# Reading a Nanobody Interface on a *Deinococcus* Polyketide Cyclase

The target is a polyketide cyclase from *Deinococcus*; the sequence below may be only one domain of it. The binder is a nanobody of 116 residues. Nothing described here was made or tested in a laboratory: the structures are models, and the effects on binding are predictions.

Target sequence: MHICTYEAQTQASKEALWQLWTQAKHWPTWDTDLASAELSGPFRQGVTGTLNYKDGTSRTFTVIKCEMLESFVLQIPFVKGVDLIVKRDLKQNGTELKFQQELSFTGAPFAKMMQKGKKEPITRATLKQMEVLIQLLEGQYSPFKEGTGSGNPQTVR

Starting nanobody: EVQLVESGGGLVQAGGSLGLSCSASGLTFGFLLSGWYRQAPGKQREFVARIFRGGTTEYADTVKGRFTISRDNAKNTVYLQMNSLKPEDTAVYYCSSFGSDLEDYWGQGTLVTVSS

Folding the sequences together gives this model.
């Protein structure tokens, strides 16, 4: 059951986006609901981890697909019988990096239908997260920064 | 068009074994996960077992240790080996797959009847 898709473009490098997306130490910098995250090993297919939220709750996750610098998929148990799936893709064409995040529920038809009311809050939260991520990519993510860190966010498509 | 077809259902005595298979066709991309669900008369469809793209498996507590899920990627086929069957395992068994298109696909189901 489709939840939402976020698409954007940036002049940032694919390696910069990949680091923000796959290094758990960075996740709280753009997911403002997270206090911390841990991985059981290097970010690759089959690795598991934990998302620790600021409200004291936690969720486990599994990387169920990973293609270096191209794509990965997270599977996150949501409620009994329903998982949240997060698919992230990126493609560099010359100086332009296009990226996409797609969220979906997987599970039995009735169990998924019971989660219809969760689509809007999840969509709003992920839009906020990706807007912060773009701001980090566009100017705040620099090892040589001087003075104030500021950048223009990319438009959502 | 993606189609899933289950086979191997039938009548078996309690304590017996049965193997189910699920063949996929019409898919031009891989599955992220595949699984088995079951529905007994008057009940909701419930999770039985699943296998992720990387080979990790999960089972419902009621079948753990008795059922084994496996996959043959070359044949696009998912298997469920059911051992030590009980009358409570009587249900229509549905195969499922979740594709890289982020959609769930379902088979038509196969009936398993476990007699006492």
């Amino acid at each position: 059951m489709h939840i939402c898709t976020y698409e954007a473009q940036t002049q940032a490098s694919k390696e910069a986006l990949w680091q923000l997306w796959t290094q758990a130490k960075h996740w709280p910098t753009w997911d403002t609901d997270l206090a911390s995250a841990e991985l059981s090993g290097p970010f690759r297919q089959g690795v598991t981890g934990t998302l620790n939220y600021k409200d004291g709750t936690s969720r486990t996750f599994t990387v169920i697909k990973c293609e270096m610098l191209e794509s990965f998929v997270l599977q996150i148990p949501f409620v009994k019988g329903v998982d949240l799936i997060v698919k992230r893709d990126l493609k560099q064409n010359g100086t332009e990096l296009k990226f996409q995040q797609e969220l979906s529920f997987t599970g039995a038809p009735f169990a998924k239908m019971m989660q219809k009311g969760k689509k809007e809050p999840i969509t709003r939260a992920t839009l906020k997260q990706m807007e912060v991520l773009i701001q980090l990519l566009e100017g705040q993510y620099s090892p040589f920064k001087e003075g104030t860190g500021s950048g223009n966010p990319q438009t959502v498509r | 068009e993606v189609q899933l077809v289950e086979s191997g259902g039938g009548l078996v005595q309690a304590g017996g074994s049965l193997g189910l298979s699920c063949s996929a066709s019409g898919l031009t991309f891989g599955f992220l996960l595949s699984g088995w669900y079951r529905q007994a008369p008057g009940k909701q469809r419930e999770f039985v077992a699943r296998i992720f793209r990387g080979g990790t498996t999960e089972y419902a507590d009621t079948v753990k240790g008795r059922f084994t899920i496996s996959r043959d990627n070359a044949k696009n086929t998912v298997y469920l080996q059911m051992n030590s069957l009980k009358p409570e395992d009587t249900a229509v068994y549905y195969c499922s797959s979740f594709g890289s298109d982020l959609e769930d696909y379902w088979g038509q189901g196969t009936l398993v009847t476990v007699s006492s």

Numbering runs sequentially along each chain, not by an antibody scheme.

## The site and the starting interface

The site on the target is mostly a strand surface with mixed chemistry. Ile64, Val73 and Ile85 offer greasy patches, while Lys65, Asp83, Lys87 and Glu102 bring charge. At one edge, Thr106 leads through Gly107 and Ala108 into a helix carrying Pro109, Phe110 and Lys112.

In the starting model, the binder's CDR1 residue Leu32 lay against Ile64, Lys65 and Val73. From CDR2, Arg50 formed a salt bridge with Asp83, and Phe52 covered Ile64 and Gln75. In CDR3, Phe98 met Ile85 and Thr106, Leu102 sat over Lys87, Glu102 and Ser104, and Asp104 reached Thr106, Gly107 and Lys112. Framework residues Tyr37, Gln44 and Trp106 touched the helical edge.

Each round applied one or more swaps to the parent, meaning the best design so far. A variant became the new parent only if it was predicted to bind better.

## Round 1: F52S

As a result of F52S, in CDR2, predicted affinity increased. The parent's Phe52 had covered the target's Ile64 and Gln75, whereas Ser52 only grazed Ile64. In exchange, the binder's Leu33 now packed against both residues, and Arg45 gained contact with Ala108. A plausible reading is that the smaller serine left room for Leu33. The swap was carried forward.

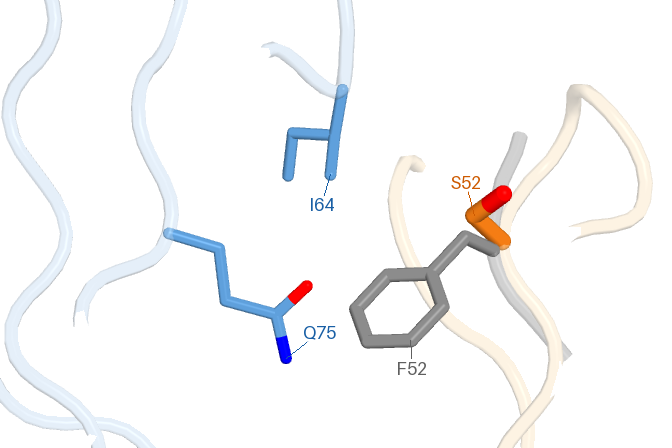
Close-up of F52S with target residues Ile64 and Gln75; the old side chain is gray, the new one orange and the target's residues blue. Dashes in these pictures mark polar contacts in a single prediction; the text follows the consensus of the predictions, so the two can differ.

## Round 2: L33Y/R50G

L33Y/R50G, a CDR1 swap joined to a CDR2 swap, was predicted to be a large loss for binding. In the parent, Leu33 packed on the target's Ile64 and Gln75, and Arg50 held a salt bridge with Asp83. The variant gave no reliable model of the complex, so its contacts cannot be read. Glycine has no side chain with which to keep that salt bridge, which may have contributed, but the round cannot divide the blame between the swaps. The parent stayed.

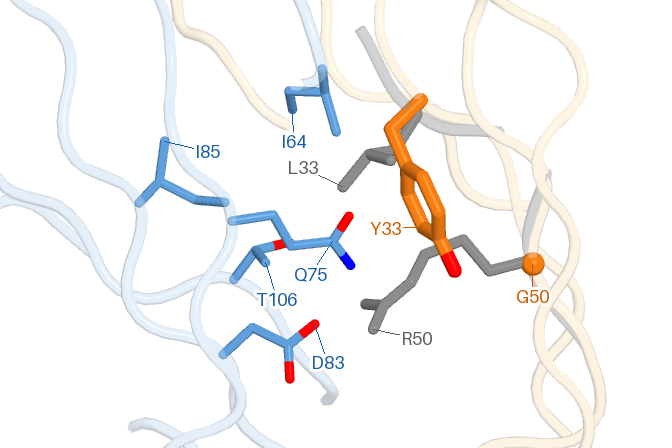
Close-up of L33Y/R50G, laid onto the earlier design's pose, with target residues Ile64, Gln75, Asp83, Ile85 and Thr106.

## Round 3: D104S

The D104S variant, altered in CDR3, was scored next; the predicted verdict was strongly detrimental. Asp104 had been busy in the parent, with a hydrogen bond to the target's Thr106, another to the backbone of Gly107, and a salt bridge with Lys112. No trustworthy pose came back for the variant. Serine is polar but uncharged, so it could not have replaced the salt bridge, a likely part of the cost. The parent was kept.

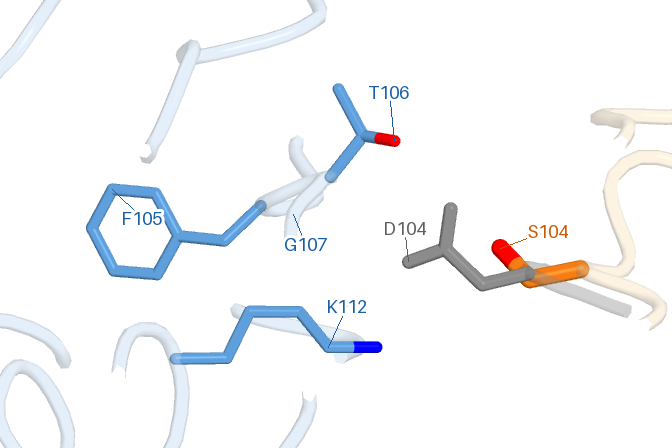
Close-up of D104S, laid onto the earlier design's pose, with target residues Phe105, Thr106, Gly107 and Lys112.

## Round 4: D104A

As a result of D104A, predicted affinity decreased sharply. The same contacts to Thr106, Gly107 and Lys112 were at stake, and again the binding pose could not be modelled with confidence. Alanine's side chain offers neither charge nor hydrogen bonding, so it probably could not stand in for aspartate. Asp104 remained in the parent.

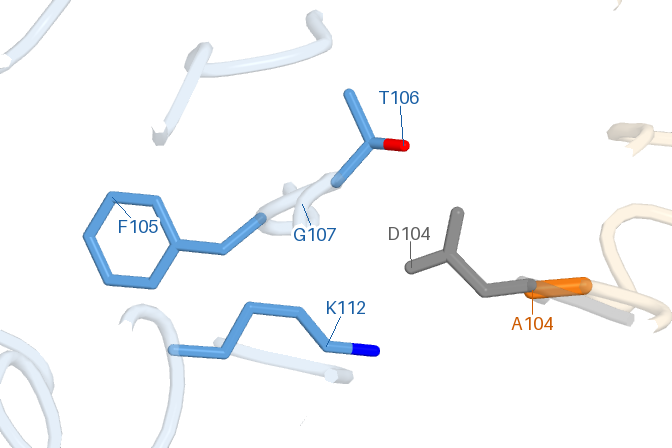
Close-up of D104A, laid onto the earlier design's pose, with target residues Phe105, Thr106, Gly107 and Lys112.

## Round 5: R50K

R50K, in CDR2, was predicted to be a gain for binding. Arg50 had formed a salt bridge with the target's Asp83, and Lys50 formed one too. Nearby, the binder's Ser52 now packed on Ile64 instead of grazing it. Both side chains are positively charged, which fits the preserved bridge; the contacts give only a thin explanation for why lysine came out ahead. Lys50 joined the parent.

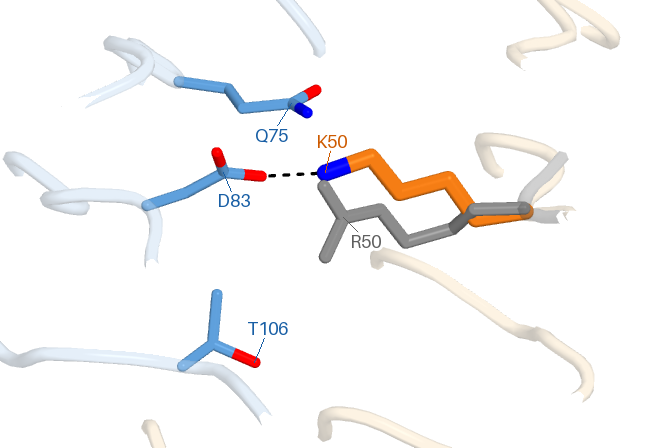
Close-up of R50K with target residues Gln75, Asp83 and Thr106.

## Round 6: R53S/L102M

The R53S/L102M variant, changed in CDR2 and CDR3, was scored with a predicted verdict of beneficial. Arg53 had sat close to the target's Lys65, two positive charges side by side; the side chain of Ser53 instead hydrogen-bonded to the backbone of Ile64. Leu102 had packed on Lys87, Glu102 and Ser104. Met102 kept those contacts, added Ile85 and Leu103, and retained its backbone hydrogen bond to Ser104. The binder's Phe98 also gained Ser104. Relief of charge repulsion and wider packing could each have helped, but the swaps were never separated. Both were carried forward.

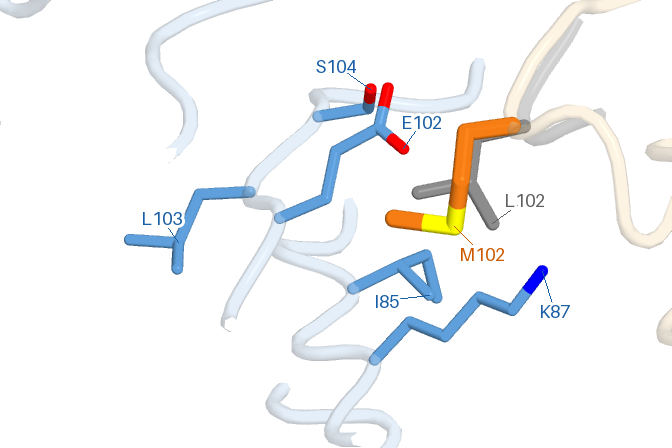
Close-up of L102M with target residues Ile85, Lys87, Glu102, Leu103 and Ser104.

## Round 7: L33S

As a result of L33S, in CDR1, predicted affinity decreased by a large margin. The parent's Leu33 packed on the target's Ile64 and Gln75; with Ser33, the modelling settled on no dependable pose. Serine is smaller and more polar than leucine, so it probably made a poor partner for the greasy Ile64. Leu33 stayed.

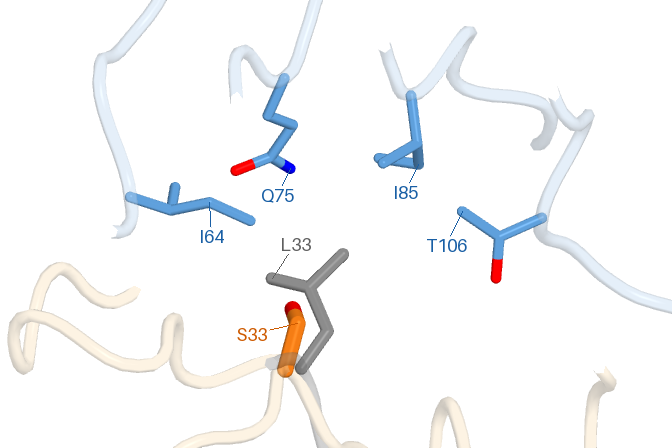
Close-up of L33S, laid onto the earlier design's pose, with target residues Ile64, Gln75, Ile85 and Thr106.

## Round 8: F98L

F98L, in CDR3, was predicted to be a loss for binding. Phe98 had packed on the target's Ile85, Ser104 and Thr106. Leu98 kept Ile85 and Thr106 but lost Ser104. Leucine is greasy too, but it lacks the broad aromatic ring, which may be why it covered less. The parent was unchanged.

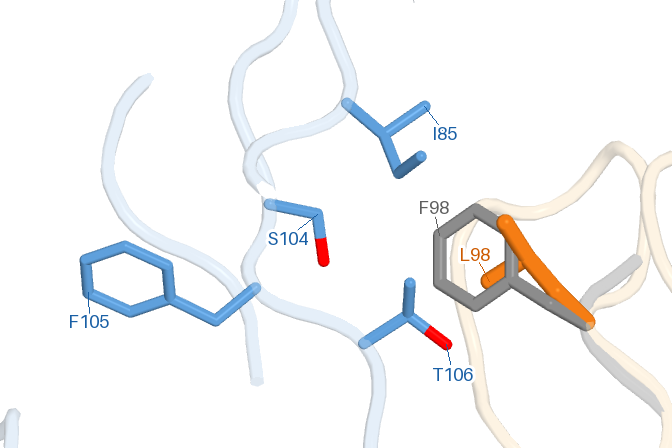
Close-up of F98L with target residues Ile85, Ser104, Phe105 and Thr106.

## Round 9: L33F

The L33F variant was scored, and the predicted verdict was detrimental. Phe33 held on to the target's Ile64 and reached Ile85 and Thr106, but gave up Gln75. Around it, the binder's Ser52 lost Ile64 and Phe98 lost Ser104. The larger ring seems to have gained contacts at its neighbours' expense. Leu33 was retained.

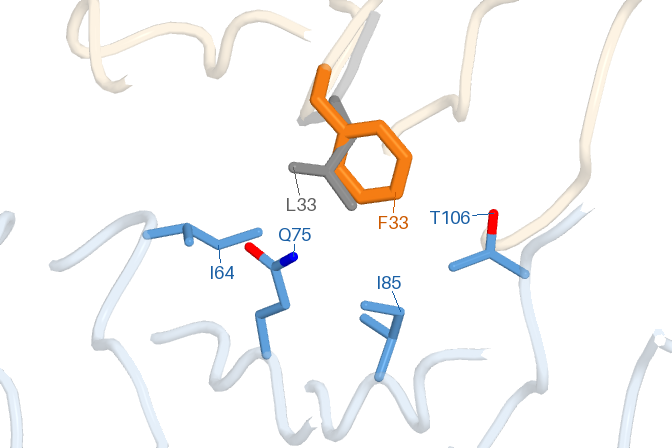
Close-up of L33F with target residues Ile64, Gln75, Ile85 and Thr106.

## Round 10: S52Y

As a result of S52Y, predicted affinity decreased. Tyr52 packed on the target's Ile64 and Gln75, where Ser52 had touched only Ile64. Yet the binder's Leu33 lost both of those residues, and Tyr37 lost Gly107. As in the first round, a bulky aromatic at position 52 and a well-packed Leu33 appear to compete for the same space. Ser52 stayed in the parent.

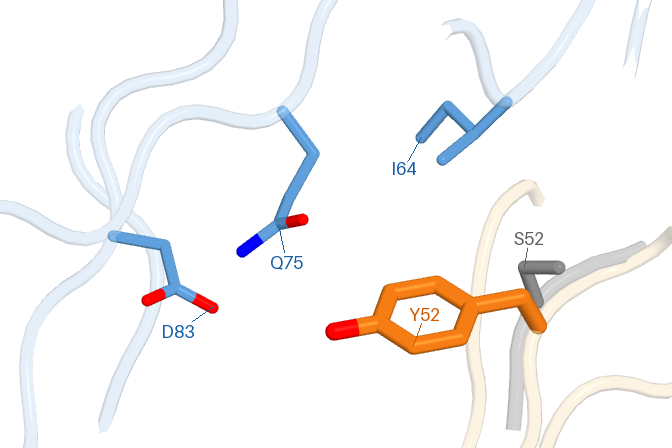
Close-up of S52Y with target residues Ile64, Gln75 and Asp83.

## Round 11: G54S

G54S, in CDR2, was predicted to be binding-neutral. Gly54 had made only slight contact with the target's Gln45 and Ile64. Ser54 packed on Ile64, and the backbone of the binder's Ser53 gained a hydrogen bond to Gln45, but Leu33 lost its contact with Ile64. These gains and losses may roughly have cancelled. The swap was not carried forward.

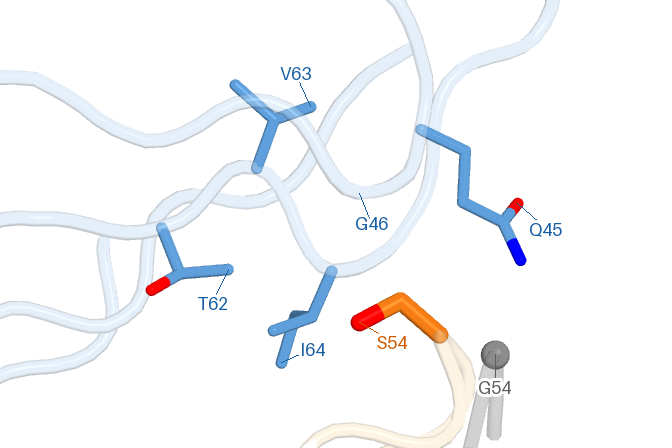
Close-up of G54S with target residues Gln45, Gly46, Thr62, Val63 and Ile64.

## Round 12: L33V

The L33V variant was scored; the predicted verdict was detrimental. Val33 merely brushed the target's Ile64 and Gln75, which Leu33 had packed against firmly. Valine is just as greasy in kind but smaller, so it probably fell short of filling the space. The parent kept Leu33.

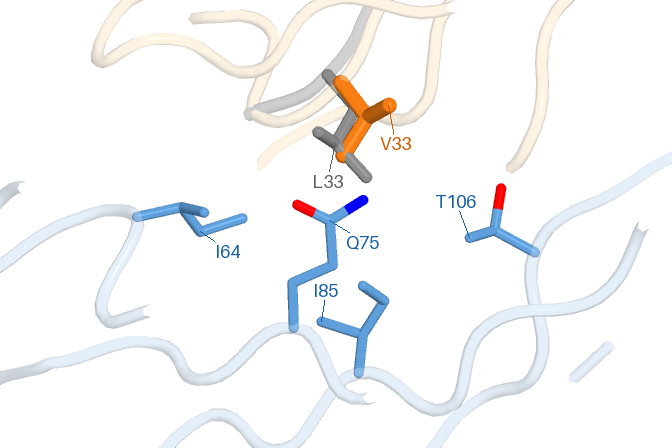
Close-up of L33V with target residues Ile64, Gln75, Ile85 and Thr106.

## Round 13: F98Y

As a result of F98Y, predicted affinity decreased. Tyr98 still packed on the target's Ile85 and Thr106, and it exchanged packing on Ser104 for a hydrogen bond to that residue. The ring survived and a polar contact was added, so the contacts alone do not explain the loss. Phe98 remained.

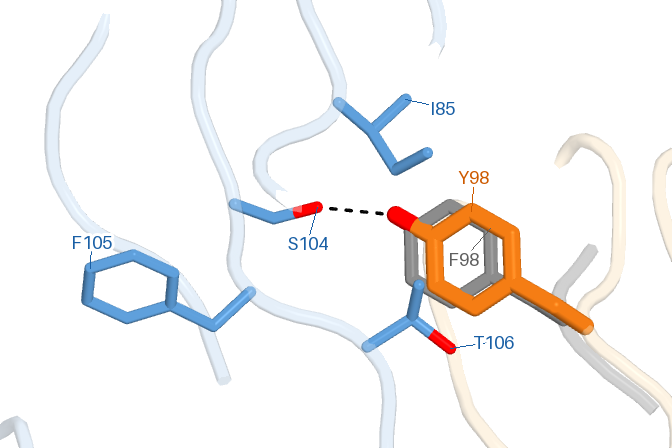
Close-up of F98Y with target residues Ile85, Ser104, Phe105 and Thr106.

## Round 14: K50E

K50E was predicted to be a large loss for binding. Lys50 had formed a salt bridge with the target's Asp83, and no convincing pose was found for the variant. Glutamate is negatively charged, as is Asp83, so attraction would probably have turned to repulsion. Lys50 stayed.

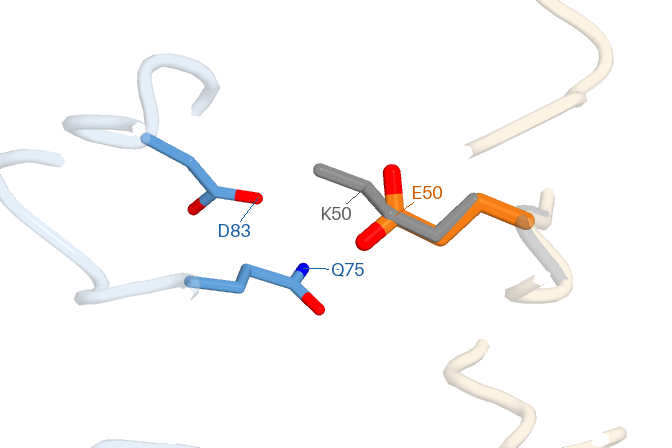
Close-up of K50E, laid onto the earlier design's pose, with target residues Gln75 and Asp83.

## Round 15: L32A

The L32A variant, altered in CDR1, was scored, with a predicted verdict of strongly detrimental. Leu32 had packed on the target's Lys65 and Val73. Ala32 touched Ile64 instead, and the binder's Leu33 lost its own contact there. Alanine is probably too small to cover the ground leucine did. The parent was retained.

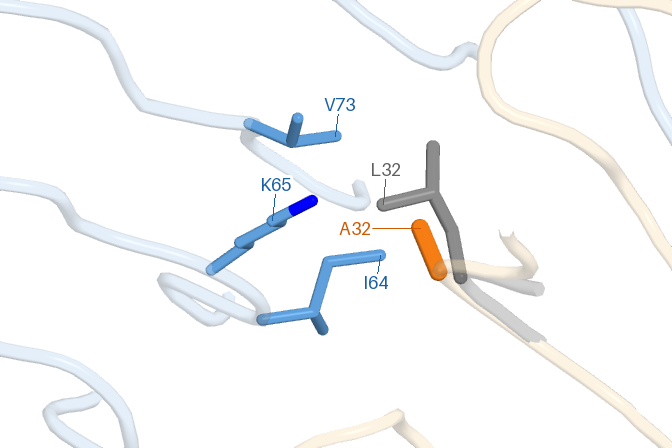
Close-up of L32A with target residues Ile64, Lys65 and Val73.

## The final design

The best design overall was the parent set in round 6, carrying F52S, R50K, R53S and L102M. It was predicted to bind far better than the starting nanobody, with a confidently modelled interface.

Final nanobody: EVQLVESGGGLVQAGGSLGLSCSASGLTFGFLLSGWYRQAPGKQREFVAKISSGGTTEYADTVKGRFTISRDNAKNTVYLQMNSLKPEDTAVYYCSSFGSDMEDYWGQGTLVTVSS

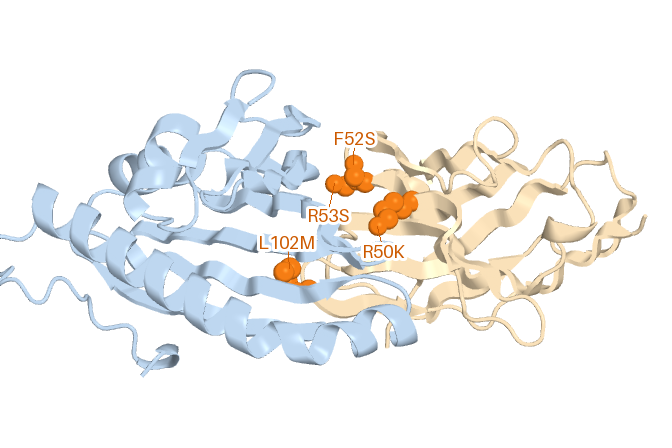
The whole final complex, with the target pale blue, the binder pale orange, and the side chains that differ from the start shown as orange spheres.

## What this target wants from a binder

The predictions favor leucine at positions 32 and 33, facing the target's Ile64, Lys65, Val73 and Gln75. At 33, serine, valine and phenylalanine all fared worse, so both size and greasiness seem to matter. Tyrosine there was tried only alongside R50G, so its own effect is unknown.

Position 50 calls for a positive charge opposite Asp83: lysine was preferred to arginine, and glutamate is one to avoid. Position 52 favors a small serine, since phenylalanine and tyrosine both did worse beside Leu33. Position 54 accepted glycine or serine about equally.

In CDR3, position 98 favors phenylalanine over leucine or tyrosine against Ile85, Ser104 and Thr106. Position 104 favors aspartate, with its links to Thr106, Gly107 and Lys112; neither serine nor alanine could replace it. Ser53 and Met102 look favorable together, but their separate contributions remain unknown.

The framework contacts at the helical edge were never varied, so their importance is untested. The broader lesson is to match charge with opposite charge, fill the greasy patches without crowding neighbours, and judge a new contact by what it displaces.